A tyrosine on one of the target's helices is the landmark of this site, with three heavy-chain residues of the starting antibody Fv gathered around it. The target is a gamma-glutamylcyclotransferase AIG2-like domain-containing protein from Candidatus Pelagibacterales. Every structure here is predicted, and every verdict on binding is computed from those structures rather than measured.

Target: MDKLFVYGTLMPNNKNFFILKNILGNWQKAFTFGSVKKIRLEKDFEYDAIIPNSKVDKINGYLLTSFSLKYLWKKLDCYEGKHYQRVITDVYLKNNQKTKAYIYSLKISEL

Starting design: VH: QVQLVQSGAEVKKPGASVKVSCKASGYTFTNDASHWVRQAPGQGLEWMGWIIPRDGPTNYAQKVQGRVTMTADTSTSTAYMDLRSLRSDDTAVYYCARSDLWDAKEVWGQGTTVTVSS VL: DIVMTQTPLSLSVTPGQPASISCKSSQSQDDDDVVMTIYWYLQKPGQPPQLLIYEETKRASGVPDRFSGSGSGTDFTLKISRVEAEDVGIYYCMQLHNNTFTFGQGTKVEIK

Predicted structure:
């Protein structure tokens, strides 16, 4: 079962979260470690971007666990756009459990 | 255009089992979930469960957990719902439905009447 | 464990007049541990259900703009701005939460 860590504009109950709300899956509060940068990819919009594995900041979000994600990765990759890449990182749950999950992080070329 | 065609009406006695089929026509199965929903006479809709046909994962409503098995045959584009240990309150119209996980499009079968009576 | 409560259970409407159907979830979207999605369905007489509204407010393909959904938290509403004869049937709200779907009891809409 594939897992996605969601932060920024893809967080649950965020107005831009529509693309994920119909996915069959389980949601849990979670966090990861990384560096958060605010990136201006379009004239009037700033986005949060994570660089995983730097372990500088605790980044709160949600873990989505779903059988459906493996059929949606191409559509999700397209939705996130050319500046983000999908990578695996460590994600931590409220009960001190650790798991591996995908996250959309800023491409190195954008650093 | 996708259509879902269900098997014909069934009359069963308490304690028996029923297996309802739902064949997709016009298209092969996609990665979409297949749902089963039932409606007792004069009553509302009750979700029974879903299956993702390609890999076989299922999730069942608590009320039918332990009595229902959902399966799929991707080579024939057919989903199945097997309900065991039938009771008179299982008398209902049973629908299958297919949801596109991305576009929120749905297709429903015509329904299958299952009557459970002594 | 989730209950979806619809009101009214029956509604008789003069053609061309508005109708409003309420759906209340026992679980709130405002709880930041909860991710849930609300849908609305119409079941016309002798037909299977059809999707009207998904994600609380979005009309499914081919659904007239006289249908609108709204709400948040525990309280959700389907409105029909001008009821037509073809709108007769039973309306259901439905919740998706953690792989599980729950229907409301239904609201029967009839023409006076």
């Amino acid at each position: 079962m594939d897992k996605l860590f969601v932060y920024g504009t893809l967080m649950p109950n965020n107005k831009n979260f529509f693309i994920l709300k119909n996915i069959l899956g389980n949601w849990q509060k979670a966090f990861t470690f990384g560096s958060v940068k605010k990136i201006r990819l379009e004239k009037d919009f700033e986005y949060d971007a994570i660089i995983p594995n730097s372990k500088v900041d605790k980044i709160n979000g949600y873990l989505l666990t779903s059988f459906s994600l493996k059929y949606l990765w191409k559509k999700l990759d397209c939705y996130e756009g050319k500046h983000y890449q999908r990578v695996i990182t460590d994600v931590y749950l409220k009960n001190n459990q650790k798991t591996k999950a995908y996250i959309y992080s800023l491409k190195i070329s954008e650093l | 255009q996708v259509q879902l065609v269900q098997s014909g009406a069934e009359v069963k006695k308490p304690g028996a089992s029923v297996k309802v089929s739902c064949k997709a026509s016009g298209y092969t199965f996609t990665n979409d979930a297949s749902h089963w929903v039932r409606q007792a006479p004069g009553q509302g809709l009750e979700w029974m469960g879903w299956i993702i046909p390609r890999d076989g994962p299922t999730n069942y409503a608590q009320k039918v957990q332990g009595r229902v098995t959902m399966t799929a045959d991707t080579s024939t584009s057919t989903a199945y719902m097997d309900l065991r240990s039938l009771r008179s309150d299982d008398t209902a119209v049973y629908y299958c439905a297919r949801s596109d996980l991305w576009d929120a499009k749905e297709v429903w079968g015509q329904g299958t009447t299952v009557t459970v009576s002594s | 464990d989730i209950v979806m409560t619809q009101t009214p259970l029956s509604l008789s409407v003069t053609p061309g007049q508005p109708a409003s159907i309420s759906c209340k979830s026992s679980q709130s979207q405002d709880d930041d541990d909860v991710v849930m999605t609300i849908y609305w369905y119409l079941q016309k007489p002798g037909q299977p259900p059809q999707l009207l509204i998904y994600e609380e407010t979005k009309r499914a393909s081919g659904v007239p703009d006289r249908f609108s959904g709204s709400g948040s938290g525990t309280d959700f509403t389907l409105k029909i701005s001008r009821v037509e004869a073809e709108d007769v049937g039973i309306y259901y709200c439905m919740q998706l939460h953690n792989n599980t779907f729950t229907f409301g009891q239904g609201t029967k809409v009839e023409i006076k």

H: and L: mark the binder's heavy and light chains, each numbered sequentially, and target residues have no prefix. Each variant is made from the working design, the best so far, and replaces it only by outscoring it.

Q: In CDR-L1, L:M36 grazes K21, while L:T37 rests against that lysine and hydrogen-bonds to its backbone. What do L:M36E and L:T37Q do?

A: The variant is far inferior by the score. No reliable pose emerges, though glutamine may be too long to reproduce threonine's close backbone bond.

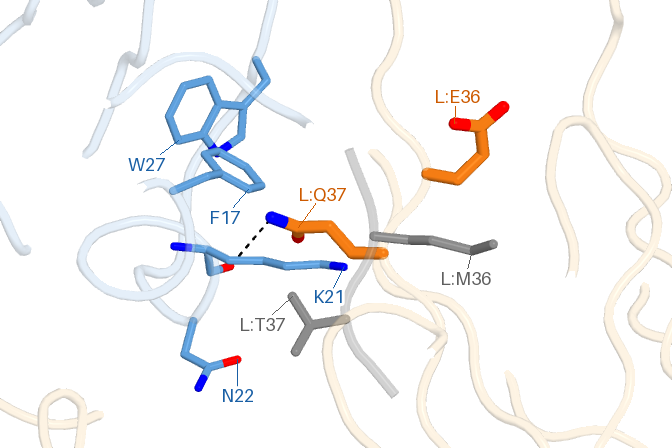
L:T37Q and L:M36E, with old side chains gray, new ones orange, and target residues F17, K21, N22 and W27 blue. Dashes in these pictures mark polar contacts in a single prediction; the discussion ignores those that don't recur across predictions.

Q: H:W102 in CDR-H3 nestles among I19, L72, K75 and L76, and L:V34 brushes N13. How do H:W102V and L:V34K fare?

A: Binding is less likely, by the model. H:V102 only skims L72 and K75, and L:K34 finds no lasting partner. Valine is probably too small for this largely hydrophobic helical patch.

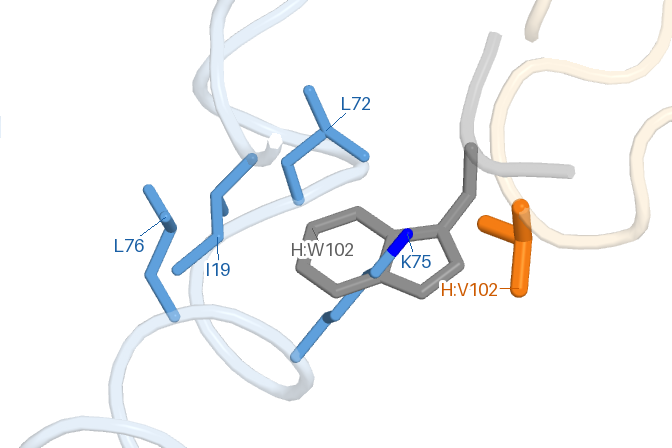
H:W102V beside I19, L72, K75 and L76.

Q: What about L:D33G and L:V35I, where the aspartate lies against K29 and the valine against P12, F17 and W27?

A: By the model, this variant is far less likely to bind, and its placement is uncertain. Glycine may loosen the loop, or isoleucine may crowd its neighbors.

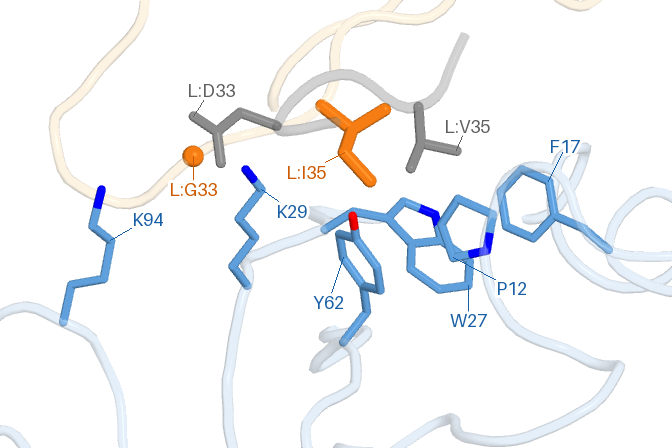
L:V35I and L:D33G near P12, F17, W27 and K29.

Q: L:V34 and L:M36 only just reach N13 and K21, respectively. What follows from L:V34S and L:M36D?

A: The score rates the pair far inferior, with no dependable pose. Such faint original contacts do not explain the drop; perhaps these residues help shape CDR-L1.

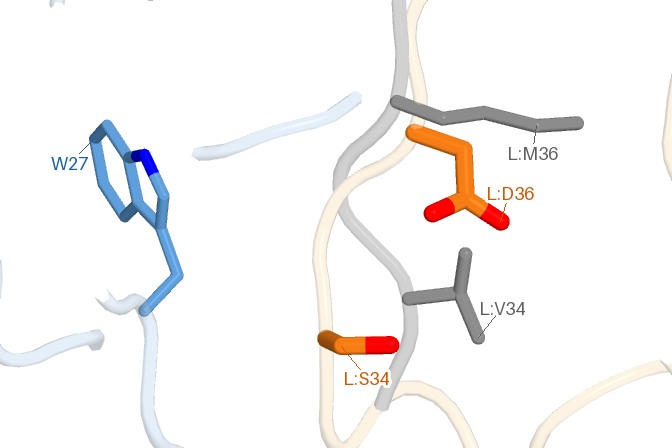
L:M36D and L:V34S alongside W27.

Q: L:D31 has no regular target partner, while L:N98 in CDR-L3 touches N26 and bonds to the W27 backbone. What happens with L:D31H and L:N98L?

A: The model finds binding much less likely and cannot settle on a pose. One possible cause is that leucine's side chain cannot hydrogen-bond to the target's strand.

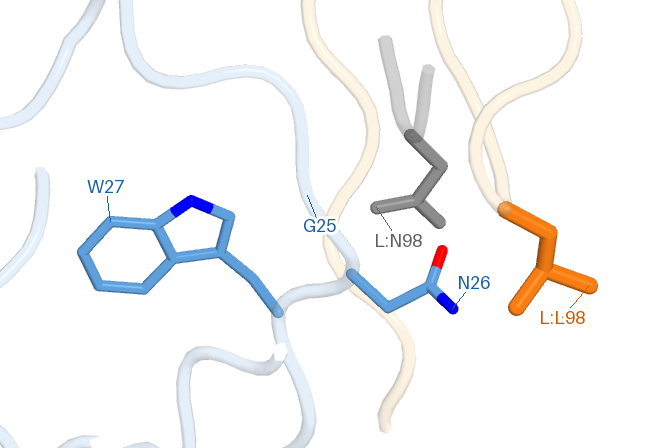
L:N98L next to G25, N26 and W27.

Q: H:N31 in CDR-H1 leans on the landmark tyrosine, Y71, and L:N99 hydrogen-bonds to the G25 backbone. How do H:N31V and L:N99Y compare?

A: This variant is superior by the score and becomes the working design. H:V31 still meets Y71. L:Y99 keeps the backbone-to-backbone bond with G25, spreads over L24, N26 and F67, and bonds to the T65 backbone. That wider footprint may help, though neither mutation is tested alone.

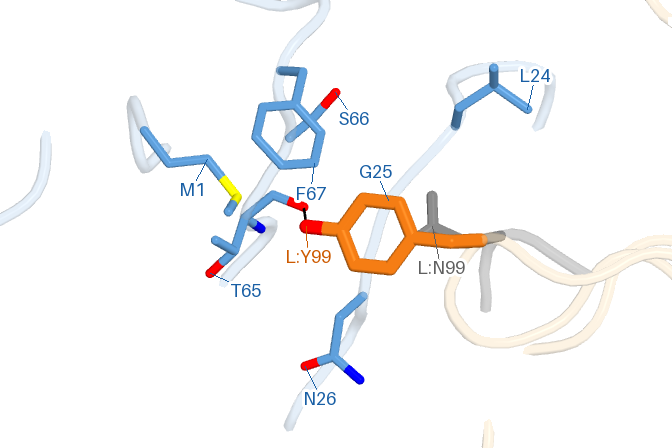
L:N99Y among L24, G25, N26, T65 and F67.

Q: H:R54 in CDR-H2 lies against Y71, and L:Y99 spans the surface from G25 to F67. What comes of H:R54D with L:Y99N?

A: The result is far inferior by the score and lacks a trustworthy pose. Aspartate may be too short to cover Y71 as arginine does, but the two effects cannot be separated.

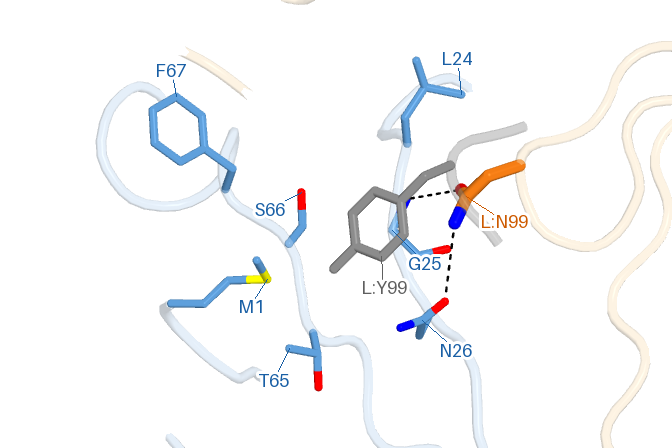
L:Y99N with L24, G25, N26 and F67.

Q: H:A104 grazes N22, and L:V35 now sits against W27 and Y62. Where do H:A104G and L:V35P lead?

A: Binding is about as likely as before, by the model, so the working design stays. H:G104 makes no consistent contact, while L:P35 meets F17, W27 and Y62. Compact, nonpolar proline seems an acceptable substitute among these aromatic rings.

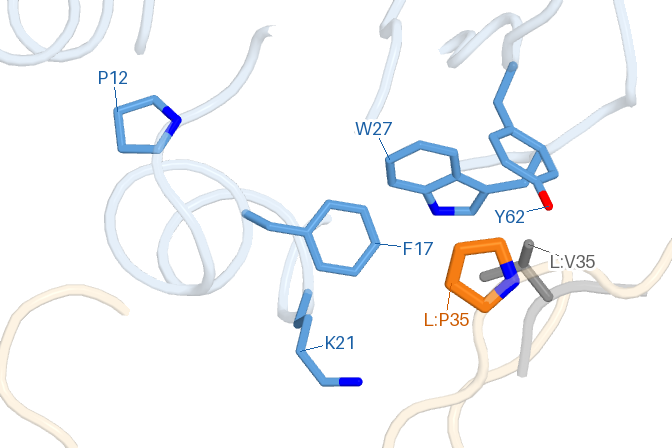
L:V35P beside F17, W27 and Y62.

Q: In CDR-H1, H:V31 rests on Y71 and H:A33 brushes L24. What is the effect of H:V31N and H:A33S?

A: The model rates binding more likely, and both mutations carry forward. The new residues only graze those same partners, but H:D55 gains packing against Y71 and H:D103 a backbone hydrogen bond to N22. The benefit may be indirect, through small loop shifts.

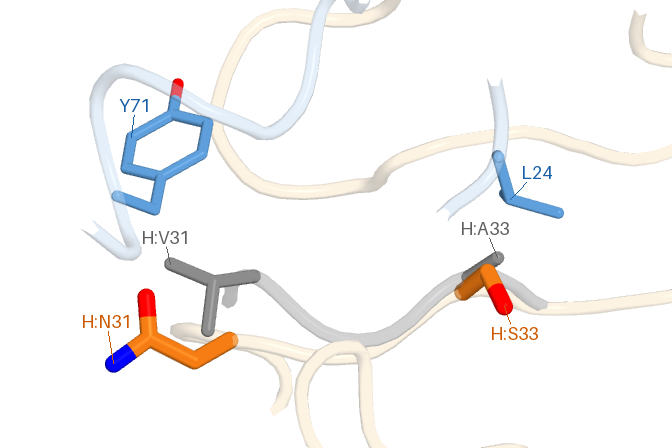
H:V31N and H:A33S with L24 and Y71.

Q: H:D55 forms a salt bridge with K70 and a hydrogen bond with Y71, and L:Y99 bonds to the T65 backbone. What do H:D55R and L:Y99F bring?

A: By the score, the variant is far inferior. H:R55 hardly reaches Y71 and loses the salt bridge, while L:F99 still packs but makes no hydrogen bonds. A positive charge beside K70 is plausibly part of the cost.

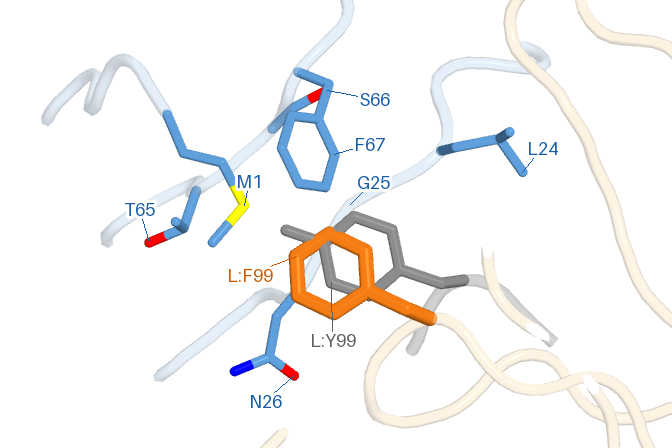
L:Y99F near M1, L24, G25, S66 and F67.

Q: L:D33 now skims W27, Q28 and K29, while L:T37 holds the K21 backbone. How do L:D33T and L:T37E turn out?

A: They leave the design less likely to bind, by the model. L:T33 gains a backbone bond with K29, but L:E37 lets go of K21. The L:E56 salt bridge to K21 and two bonds to N22 also vanish, which probably outweighs the gain.

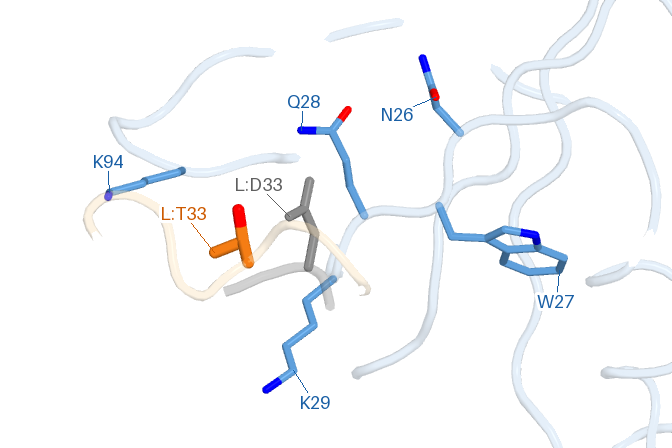
L:D33T alongside W27, Q28, K29 and K94.

Q: H:D55 engages K70 and Y71, and H:L101 sits against S68. What happens with H:D55V and H:L101S?

A: This pair is inferior by the score. H:V55 touches Y71 without either polar interaction, and H:S101 meets I23 instead of S68. Both replacements of H:D55 suggest that its charge matters, although each comes with a second mutation.

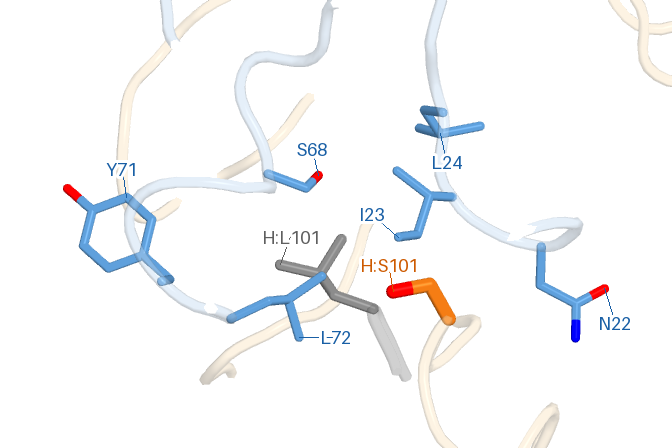
H:L101S among I23, S68, Y71 and L72.

Q: H:W50 covers L24, and L:T37 bonds to the K21 backbone. What about H:W50F with L:T37H?

A: Binding becomes less likely, by the model. H:F50 reaches both L24 and F67, but L:H37 touches K21 without the hydrogen bond, and L:Y99 loses its bond to G25. The added packing apparently does not repay those losses.

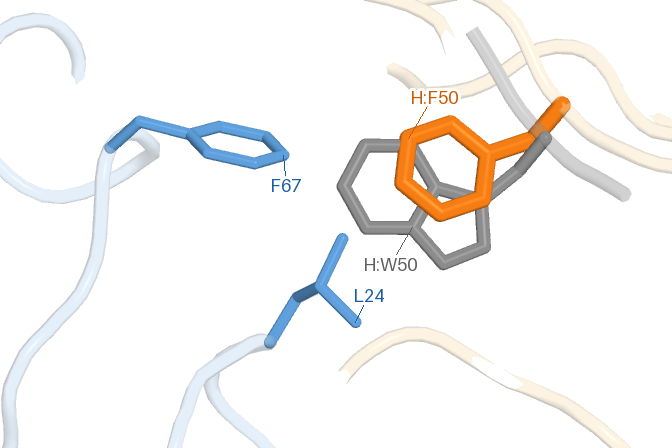
H:W50F beside L24 and F67.

Q: H:L101 contacts S68, and L:N98 now lies against N26 and hydrogen-bonds to it. How do H:L101M and L:N98S fare?

A: The score ranks the variant inferior. H:M101 keeps S68, and L:S98 keeps the bond but not the packing. That thinner contact may contribute, as may the loss of the H:D103 bond to N22.

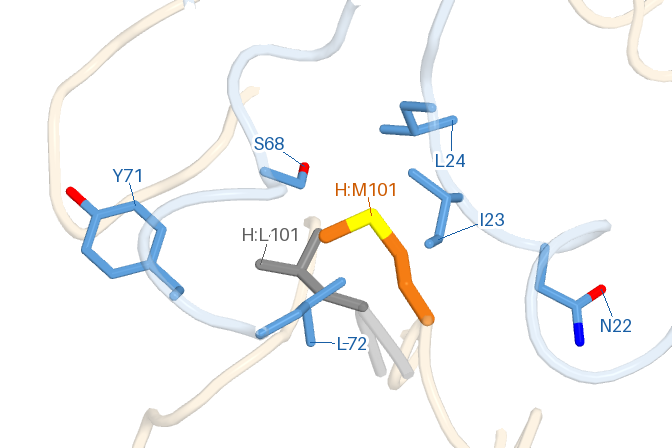
H:L101M near N22, I23, S68 and Y71.

Q: L:E55 in CDR-L2 lies against K21, and L:N98 engages N26. What results from L:E55R and L:N98T?

A: The design is far less likely to bind, by the model. L:R55 meets F17 and K21, L:T98 scarcely reaches N26, and L:T37 loses hold of K21. Reversing the charge beside that lysine may push the binder into a different position.

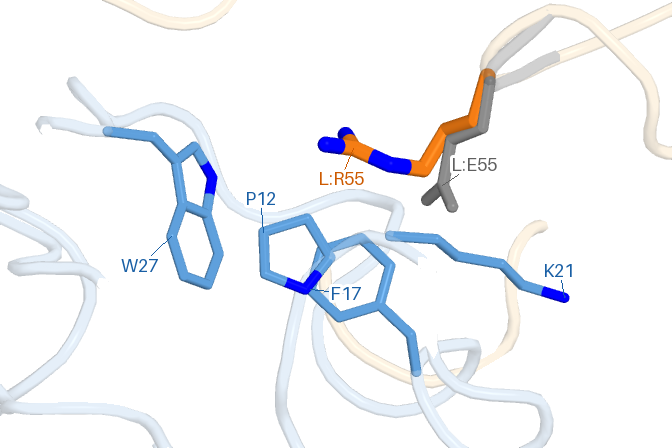
L:E55R with P12, F17, K21 and W27, the old binder overlaid on the new pose.

Q: H:S99 in CDR-H3 has no stable target contact, while L:Y99 covers L24, G25, N26 and F67. What do H:S99R and L:Y99N do?

A: The variant is superior by the score and takes over as the working design. H:R99 hydrogen-bonds to N22, and L:N99 bonds twice to the G25 backbone. Arginine's longer reach is a plausible reason. The result also hints that H:R54D drove the earlier drop involving L:Y99N.

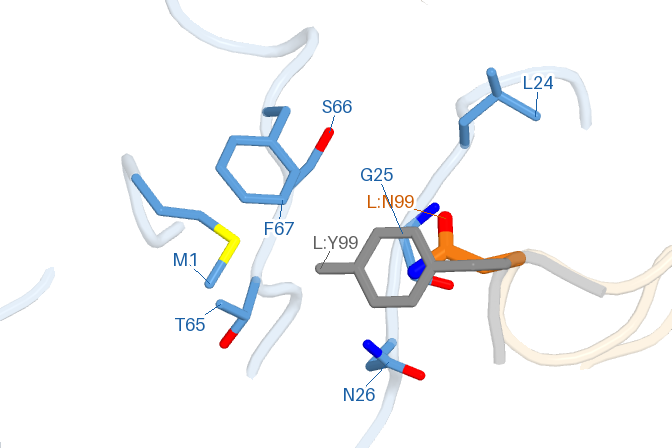
L:Y99N beside L24, G25, N26 and F67.

This last variant is the best overall: VH: QVQLVQSGAEVKKPGASVKVSCKASGYTFTNDSSHWVRQAPGQGLEWMGWIIPRDGPTNYAQKVQGRVTMTADTSTSTAYMDLRSLRSDDTAVYYCARRDLWDAKEVWGQGTTVTVSS VL: DIVMTQTPLSLSVTPGQPASISCKSSQSQDDDDVVMTIYWYLQKPGQPPQLLIYEETKRASGVPDRFSGSGSGTDFTLKISRVEAEDVGIYYCMQLHNNTFTFGQGTKVEIK

It differs from the start only by H:A33S and H:S99R, yet is far superior by the score. Its interface is predicted with moderate confidence.

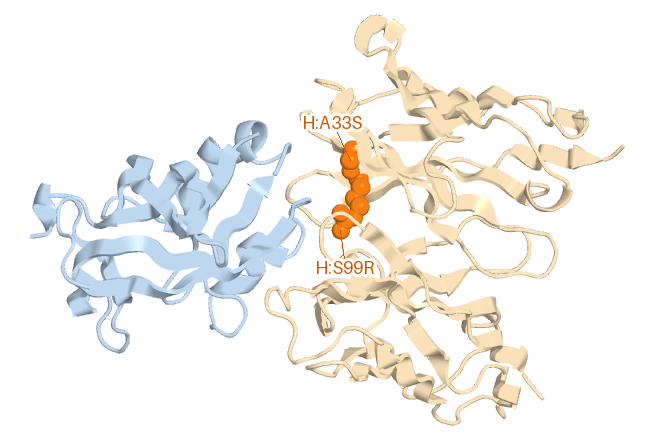
The whole final complex, target pale blue and binder pale orange, with the side chains changed by H:A33S and H:S99R as orange spheres.

For this target, the predictions favor a polar network around K21 and N22: a short threonine at L:37 for the backbone bond, glutamates at L:55 and L:56, and hydrogen-bonding partners at L:Y39 and H:R99. At K70 and Y71, they favor an acidic H:D55 next to a long H:R54.

The preferred nonpolar contacts are a large aromatic at H:102 for the helical patch, H:W50 over L24, and a compact valine or proline at L:35 against W27. Along G25 to W27, asparagine suits L:98, while asparagine or tyrosine can serve at L:99.

Because the mutations come in pairs, the warnings are inferences. The predictions disfavor positive charge at H:55 or L:55 beside the target's lysines, a small side chain at H:102, larger ones at L:37, and acids at H:54 or L:36, even though the methionine at L:36 hardly meets the target.